# Fitting a nanobody to a greasy patch among acids

How does a binder cover hydrophobic side chains when charged groups lie right beside them? The target here, an FMN-dependent dehydrogenase, poses that problem with a site where valine, leucine and methionine mix with glutamate, aspartate and exposed backbone. Burying the greasy groups is favorable, but polar groups that lose their water need new partners.

Target sequence: MPSFRVIVSVGRLRPGVAAQSVETAAAEAAAELTVVEATGVDAVAGEARLTVRFLADGAEEALRIAEHTVAGVQRCAEVGRWQLTERVGGRWFRRA

Starting nanobody: EVQLVESGGGLVQTGGSLRLSCTASGSISGFKFMGWYRQVPGTQYELVAGILPGDRLVYEDSVKGRFTISRDNAKNTLYLQMNSLKPEDTGMYYCAGQIYSSRKQSWGQGTQVTVSS

Predicted complex (target, then binder):
């Protein structure tokens, strides 16, 4: 089953939201629609980036899952740019 | 809510083997997904191996050929056979599953696996 990754730039947290709860919210949103393989958070040049890796049967389904995941993050924080990538042959290719 | 309980973790030398077990409080025949996750120190958890609908198996690349996931529906138990263990396999291992009637995954409390050099 193909593996995908949504990568989300995360901005200001909403009032009362703990930073660690944003990653959990993203994972829970994705898990409503598919199997979550992994999550991660890093900081690049002071900007937080949230990654959710998940399974889907194609790019169209993966895009719907990614949008649903981003909506889950938006309930907790401002969202900047995001992208969808697919793992093929051990490498990641942008699909949206 | 279905409860999941892991067992079989422990300390083992490099090259050794362990078998993890995960027993559910109810029937696992209704799970659309069951799998093993691990948390390596300093990271979040990641899927190690899973059983998907239609008995499709998925494995993380680093464990392919060394780990085998299986289940016994009569015993409501999921297994992970871990062979040729390496120090980088050290971590907390969690059983997780999702039944068709639930929107959320159920998780166990975890079992520690430590692989010494």
């Amino acid at each position: 089953m193909p593996s995908f990754r949504v990568i989300v730039s995360v901005g200001r947290l909403r009032p009362g939201v703990a930073a660690q709860s944003v990653e959990t919210a993203a994972a829970e949103a994705a898990a409503e629609l598919t199997v979550v393989e992994a999550t991660g958070v890093d900081a690049v040049a002071g900007e937080a980036r949230l990654t959710v890796r998940f399974l889907a049967d194609g790019a169209e389904e993966a895009l719907r899952i990614a949008e649903h995941t981003v909506a889950g993050v938006q309930r907790c924080a401002e969202v900047g740019r995001w992208q969808l990538t697919e793992r093929v042959g051990g490498r990641w290719f942008r699909r949206a | 809510e279905v409860q999941l309980v892991e067992s079989g973790g422990g300390l083992v030398q490099t090259g050794g083997s362990l078998r993890l077990s995960c027993t559910a409080s109810g029937s696992i025949s209704g799970f659309k997904f069951m799998g093993w996750y691990r948390q390596v120190p300093g990271t979040q958890y990641e899927l190690v191996a899973g059983i998907l609908p239609g008995d499709r198996l998925v494995y993380e690349d680093s464990v392919k050929g060394r780990f085998t996931i299986s289940r016994d529906n009569a015993k409501n138990t999921l297994y992970l056979q871990m062979n040729s263990l390496k120090p980088e396999d050290t971590g907390m291992y969690y059983c997780a599953g999702q039944i068709y009637s639930s929107r959320k995954q159920s998780w166990g409390q975890g079992t520690q696996v430590t692989v010494s050099s």

All structures and outcomes here are computed, with each verdict resting on a model's score for the interface and no laboratory measurement. Residues are numbered sequentially along each chain, without an antibody numbering scheme.

In the starting model, binder F33, L52 and V58 cover target V35 and L55. Binder R56, D61 and R103 form salt bridges with target D57, R87 and E32, respectively. In the nanobody's framework, Y37 and L47 hydrogen-bond to the backbone of target V36 and E37. Each trial alters the best design so far and is compared with it.

## CDR2 and its neighboring loops

Trial 1. What happens with G30N in CDR1 and V58L in CDR2?

Prediction: Binding is expected to be much weaker. Binder G30 has no steady contact, while V58 rests against target L55. The variant has no reliable pose, so the cost of a longer side chain cannot be separated from that of losing glycine's flexibility.

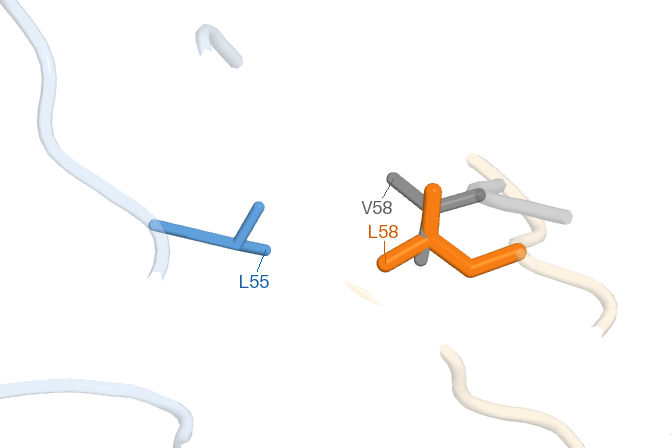
V58L beside target L55, with the old side chain gray, the new one orange and the target's residues blue. In every panel, a dashed line is a polar contact in that particular model; the text counts only contacts that most of the models share.

Trial 2. How does CDR2 respond to L52Y, R56W and V58E?

Prediction: The variant is far inferior by the score and cannot be placed with confidence. It removes the charge facing target D57, enlarges a residue covering target V35 and puts an acid where valine met target L55. Any of these could be costly.

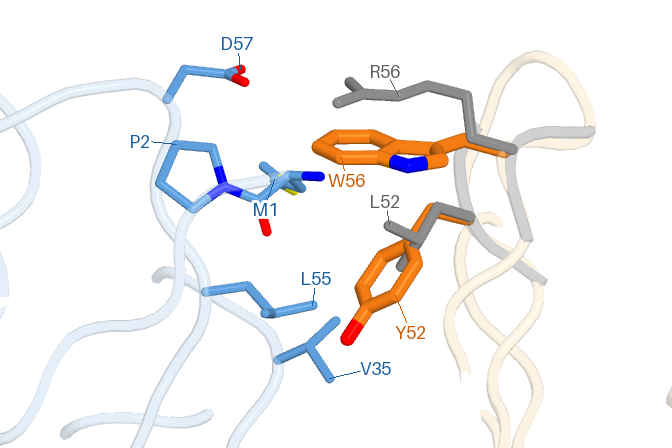
L52Y and R56W, laid onto the earlier pose, with target M1, V35, L55 and D57.

Trial 3. What about L52I with R56Y?

Prediction: Computed binding is much weaker, with no dependable pose. Isoleucine keeps the greasy character suited to target V35 and L55, but tyrosine cannot form a salt bridge with target D57, making it the likelier cause.

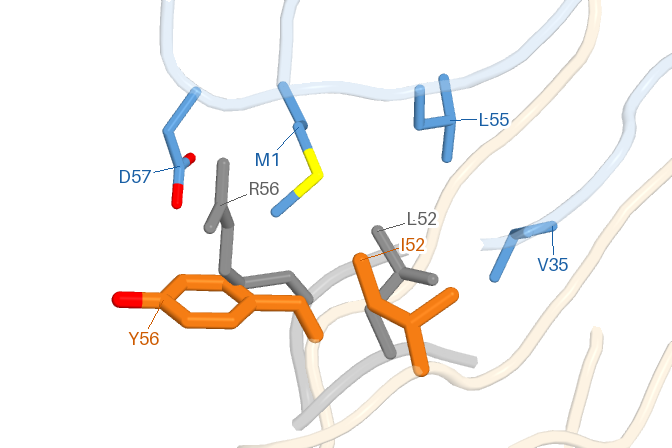
L52I and R56Y near target M1, V35, L55 and D57.

Trial 4. How do L52M and R56K, both within their chemical families, compare?

Prediction: By the score, they are far inferior, and the model finds no convincing arrangement. Lysine may be a poor substitute for arginine's broad, forked tip at target D57, or flexible methionine may fit the hydrophobic patch less well.

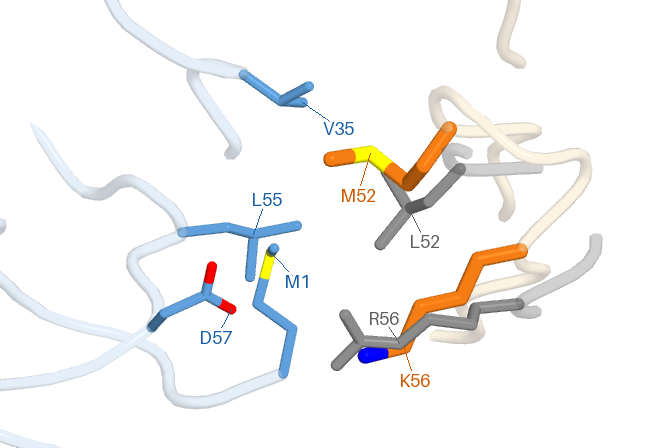
L52M and R56K with target M1, V35, L55 and D57.

Trial 5. What follows from pairing F33Y in CDR1 with R56W?

Prediction: Much weaker binding is predicted. The ring that covered target V35 gains a hydroxyl, and target D57 loses its charged partner. With the pose uncertain, neither change can be singled out.

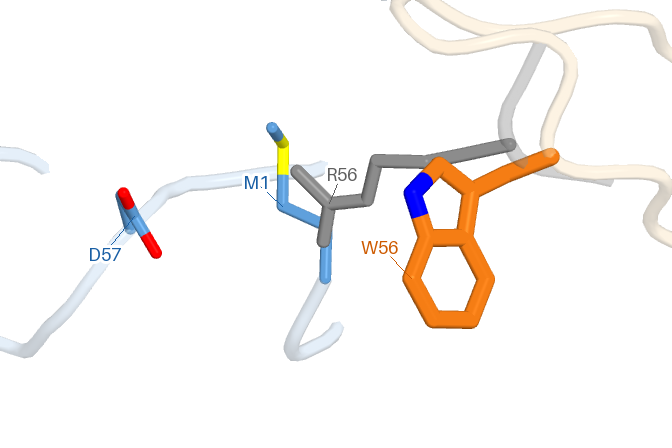
R56W beside target M1 and D57.

Trial 6. What do D55I in CDR2 and Y100R and K104R in CDR3 do?

Prediction: This design is far inferior by the score and lacks a trustworthy pose. The contacts do not explain why: binder D55 and Y100 have no steady partners, and K104 only grazes target E28.

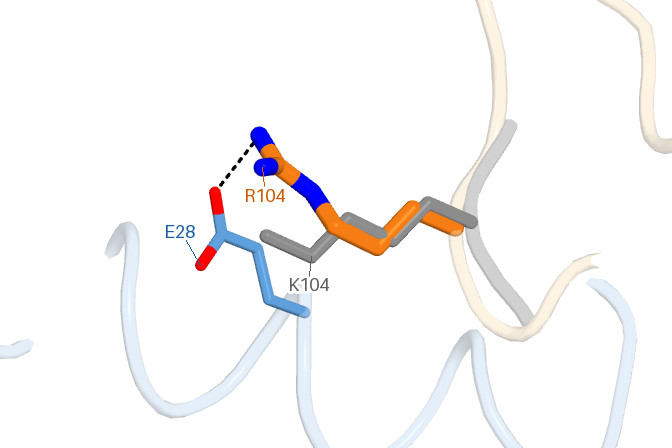
K104R beside target E28.

## Around target V35 and L55

Trial 7. Suppose F33L, L52W and R56H come together: what results?

Prediction: Modelled binding is much weaker, and no clear pose emerges. Moving aromatic bulk from binder position 33 to 52 may spoil the fit over target V35, while mostly neutral histidine is an unlikely match for target D57. The starting nanobody remains the best design so far.

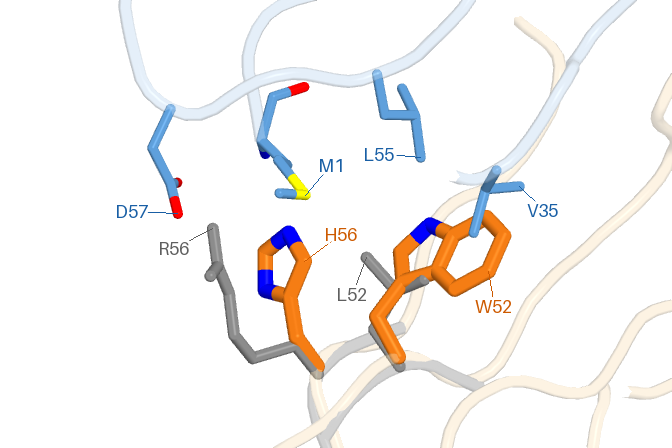
L52W and R56H, laid onto the earlier pose, with target M1, V35, L55 and D57.

Trial 8. And if the replacements are F33W, L52I and V58W?

Prediction: Predicted binding is stronger, and all three are carried forward. Binder W33 still covers target V35, I52 trades target V35 for M1 while keeping L55, and W58 reaches target E37 as well as L55. The salt bridge from binder R103 to target E32 is lost. Broader packing by the tryptophans plausibly outweighs that loss, though no replacement is tested alone.

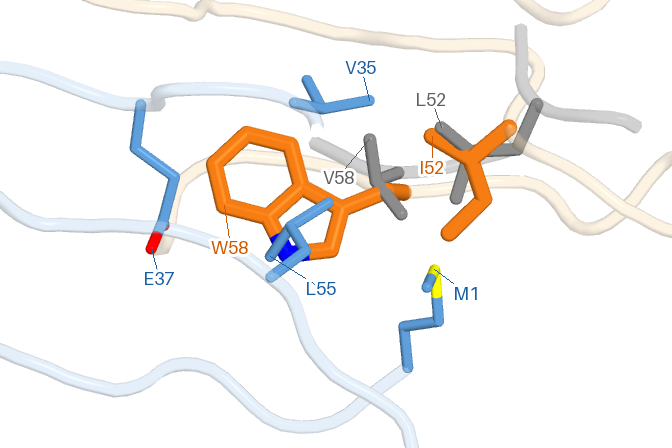
L52I and V58W among target M1, V35, E37 and L55.

Trial 9. What comes of I52V together with I99T in CDR3?

Prediction: The pair is superior by the score and joins the best design so far. The smaller V52 keeps its contacts with target M1 and L55, while binder position 99 has no steady contact before or after. Elsewhere, binder Q44 now meets target E23, and binder P53 meets target M1. The nanobody may settle a little differently, through either replacement.

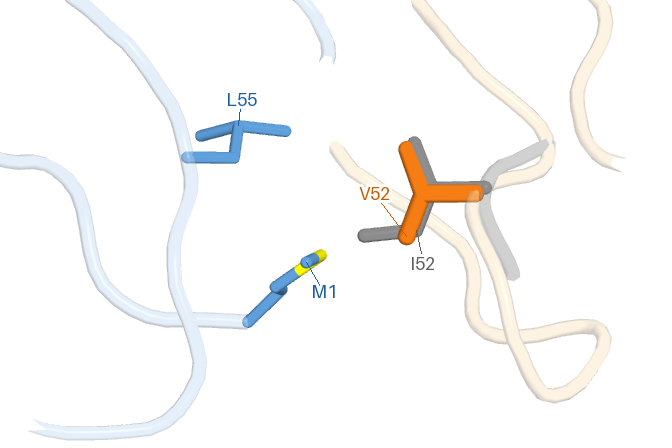
I52V beside target M1 and L55.

## Target M1, D57 and the adjoining patch

Trial 10. How does this design take W33F and R56V?

Prediction: Its computed binding becomes much weaker, without a reliable pose. Binder R56 by now lies against target M1 as well as pairing with D57, and valine has neither its reach nor its charge. The ring over target V35 also shrinks.

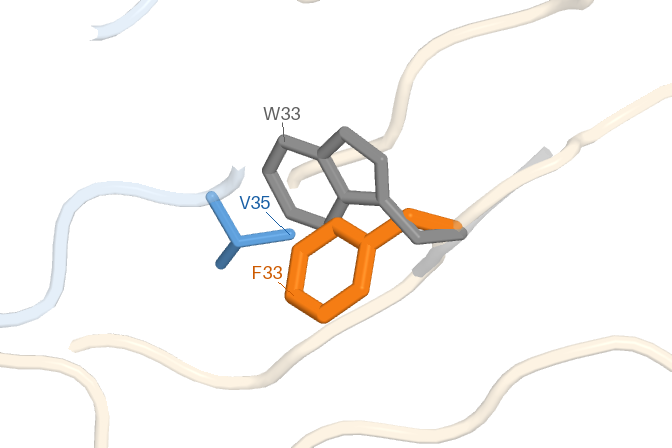
W33F, laid onto the earlier pose, beside target V35.

Trial 11. What if W33F comes with P53V in CDR2 instead?

Prediction: The result is far inferior by the score. The nanobody adopts a different pose, in which F33 touches target V35 and L55 but V53 lacks proline's contact with target M1. Proline's rigid ring may help shape CDR2, although the loss of tryptophan could also drive the shift.

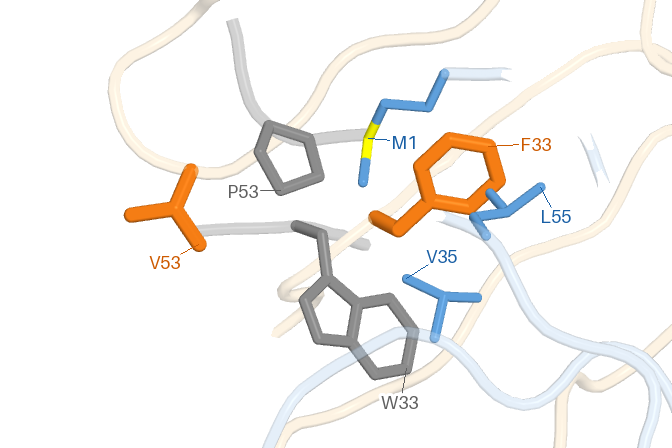
W33F and P53V with target M1, V35 and L55.

Trial 12. Where do P53F and R56V lead?

Prediction: They give much weaker predicted binding and an uncertain pose. Both original residues lean on target M1, so the pair may disturb that packing while also removing the salt bridge to target D57.

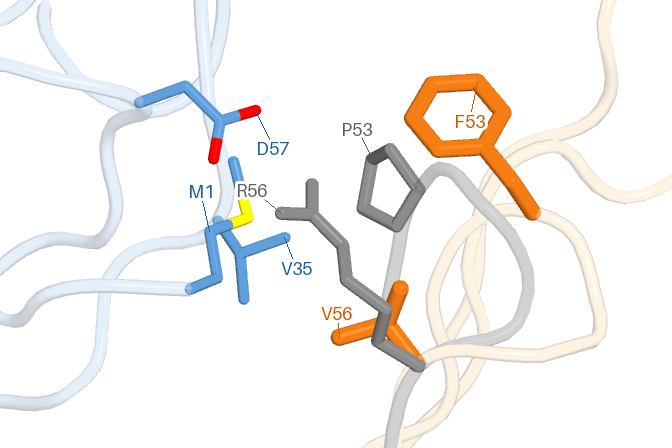
P53F and R56V, laid onto the earlier pose, with target M1, V35 and D57.

Trial 13. What is the effect of V52I with R56Y?

Prediction: The score rates this variant far inferior, and its placement is unresolved. Isoleucine already fitted against target M1 and L55 in trial 8, so suspicion falls mainly on exchanging arginine for an uncharged ring at target D57.

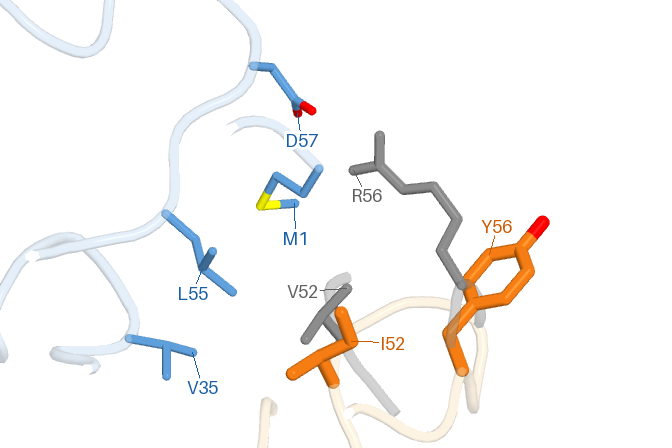
V52I and R56Y near target M1, V35, L55 and D57.

Trial 14. How do V52T and R56K fare?

Prediction: Binding is modelled as much weaker, with no settled pose. Threonine resembles valine in shape but brings a hydroxyl toward greasy target M1 and L55. Lysine keeps the positive charge, yet as in trial 4, that does not suffice when binder position 52 also changes.

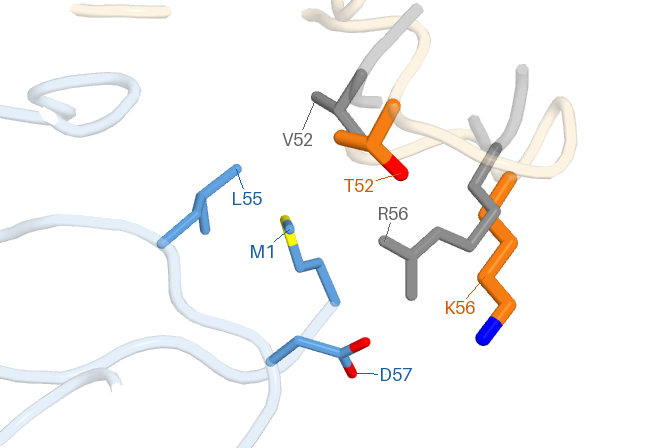
V52T and R56K with target M1, L55 and D57.

Trial 15. What happens when V52L and W58V restore two starting residues?

Prediction: Predicted binding is weaker, though the drop is smaller than in trial 14. Binder L52 still meets target M1 and L55, while V58 keeps target L55 but no longer reaches E37. Binder P53 also loses target M1. This fits a preference for a small residue at 52 beside a broad one at 58, without showing which matters more.

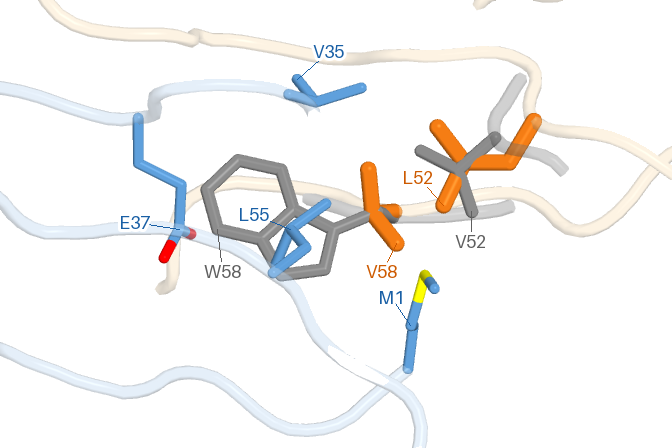
V52L and W58V among target M1, V35, E37 and L55.

Trial 16. What about P53Y combined with R56N?

Prediction: The combination is far inferior by the score, and the model cannot position it reliably. Short, neutral asparagine cannot reproduce the salt bridge to target D57, and tyrosine may reshape the loop beside target M1.

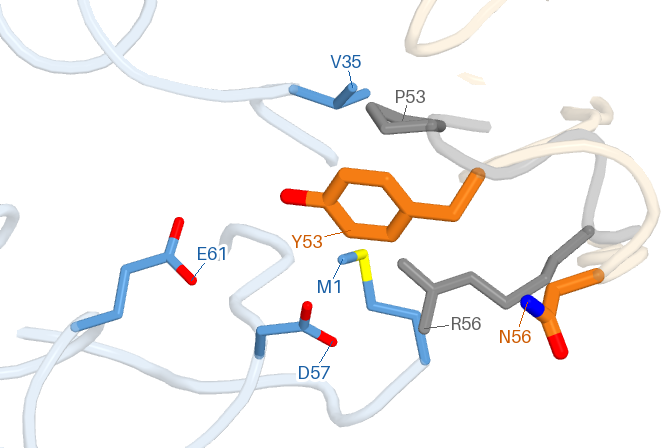
P53Y and R56N with target M1, V35, D57 and E61.

## The target's helix end, from A31 to V35

Trial 17. What do G30N in CDR1 and Q98K in CDR3 bring?

Prediction: Stronger binding is predicted, and both replacements enter the best design so far. Binder Q98 only brushed target A31, whereas K98 lies against target E32, where a positive charge should be welcome even without a modelled salt bridge. Binder W33 adds target L33 and T34 to its contacts, and V52 gains target V35. Binder N30 has no steady partner, so lysine is the more obvious contributor, but an effect of asparagine on CDR1 cannot be excluded.

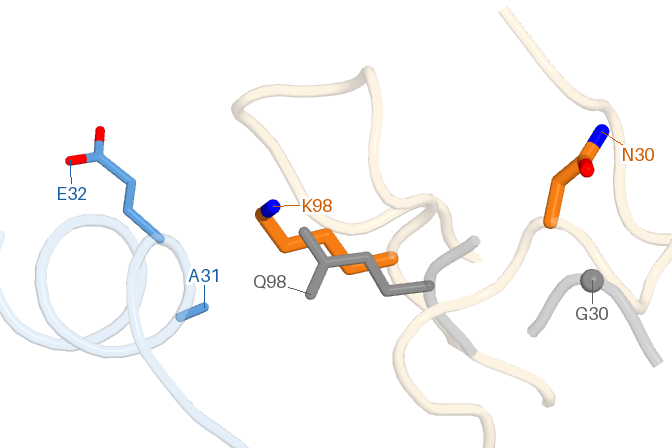
Q98K and G30N, shown with target A31 and E32.

Trial 18. How does the interface respond to W33Y and P53I?

Prediction: By the score, it is far inferior. Binder Y33 hydrogen-bonds to the backbone of target A31 and T34 and still covers T34 and V35, but loses target L33. Binder I53 gives up proline's light touch on target M1 and V35. New hydrogen bonds need not be a net gain, since they replace bonds to water, and here they apparently fail to offset the losses.

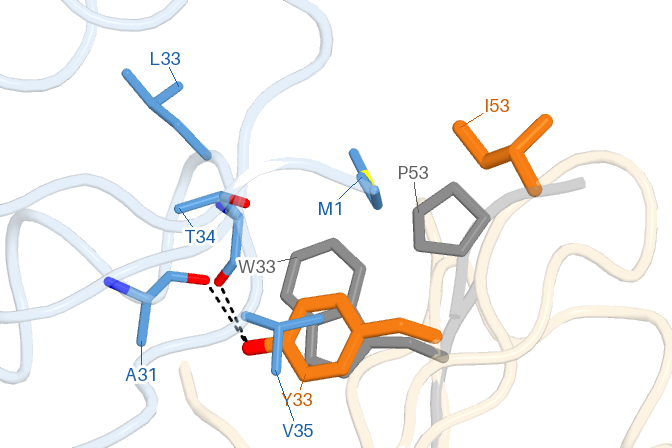
W33Y and P53I with target M1, A31, L33, T34 and V35.

Trial 19. What results from W33Y, R56N and the CDR3 replacement R103K?

Prediction: Computed binding is much weaker. Binder Y33 again misses target L33, and N56 holds neither target M1 nor D57. Binder R103 has regained its salt bridge to target E32 in the best design so far, but K103 scarcely reaches that acid. Each replacement sheds contact, so all may share the cost.

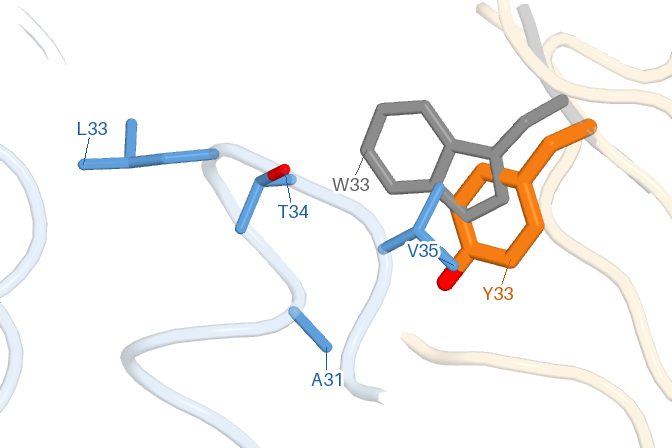
W33Y beside target A31, L33, T34 and V35.

## The whole interface

The best design overall comes from trial 17 and carries G30N, F33W, L52V, V58W, Q98K and I99T. Its predicted binding is much stronger than that of the starting nanobody, and its interface is modelled with confidence.

Final sequence: EVQLVESGGGLVQTGGSLRLSCTASGSISNFKWMGWYRQVPGTQYELVAGIVPGDRLWYEDSVKGRFTISRDNAKNTLYLQMNSLKPEDTGMYYCAGKTYSSRKQSWGQGTQVTVSS

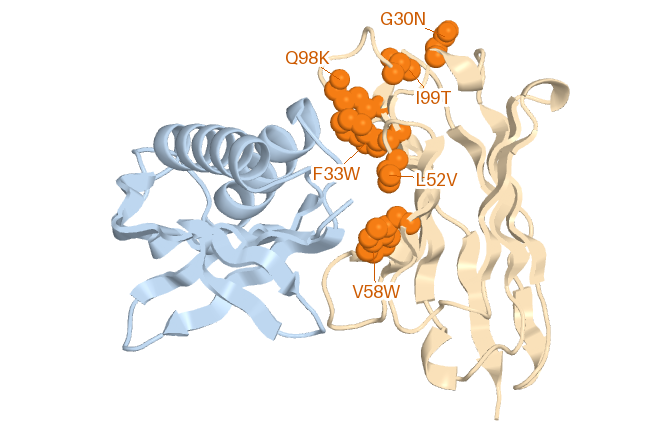
The final complex, with the target pale blue, the binder pale orange and side chains that differ from the start as orange spheres.

The predictions favor broad aromatic side chains at binder positions 33 and 58: W33 over target L33, T34 and V35, and W58 over target E37 and L55. These go with a compact, hydrophobic V52 against target M1 and V35.

Around that patch, they favor long, positive side chains facing the acids, with binder R56 at target D57 and binder K98 and R103 at target E32. The backbone hydrogen bonds made by binder Y37 and L47 persist, as does the salt bridge from binder D61 to target R87, though no trial tests them.

The predictions argue against replacing binder R56 or P53, or shrinking either tryptophan. Every variant that does so is inferior by the score, but each carries other replacements too, so these cautions are inferred from a recurring pattern.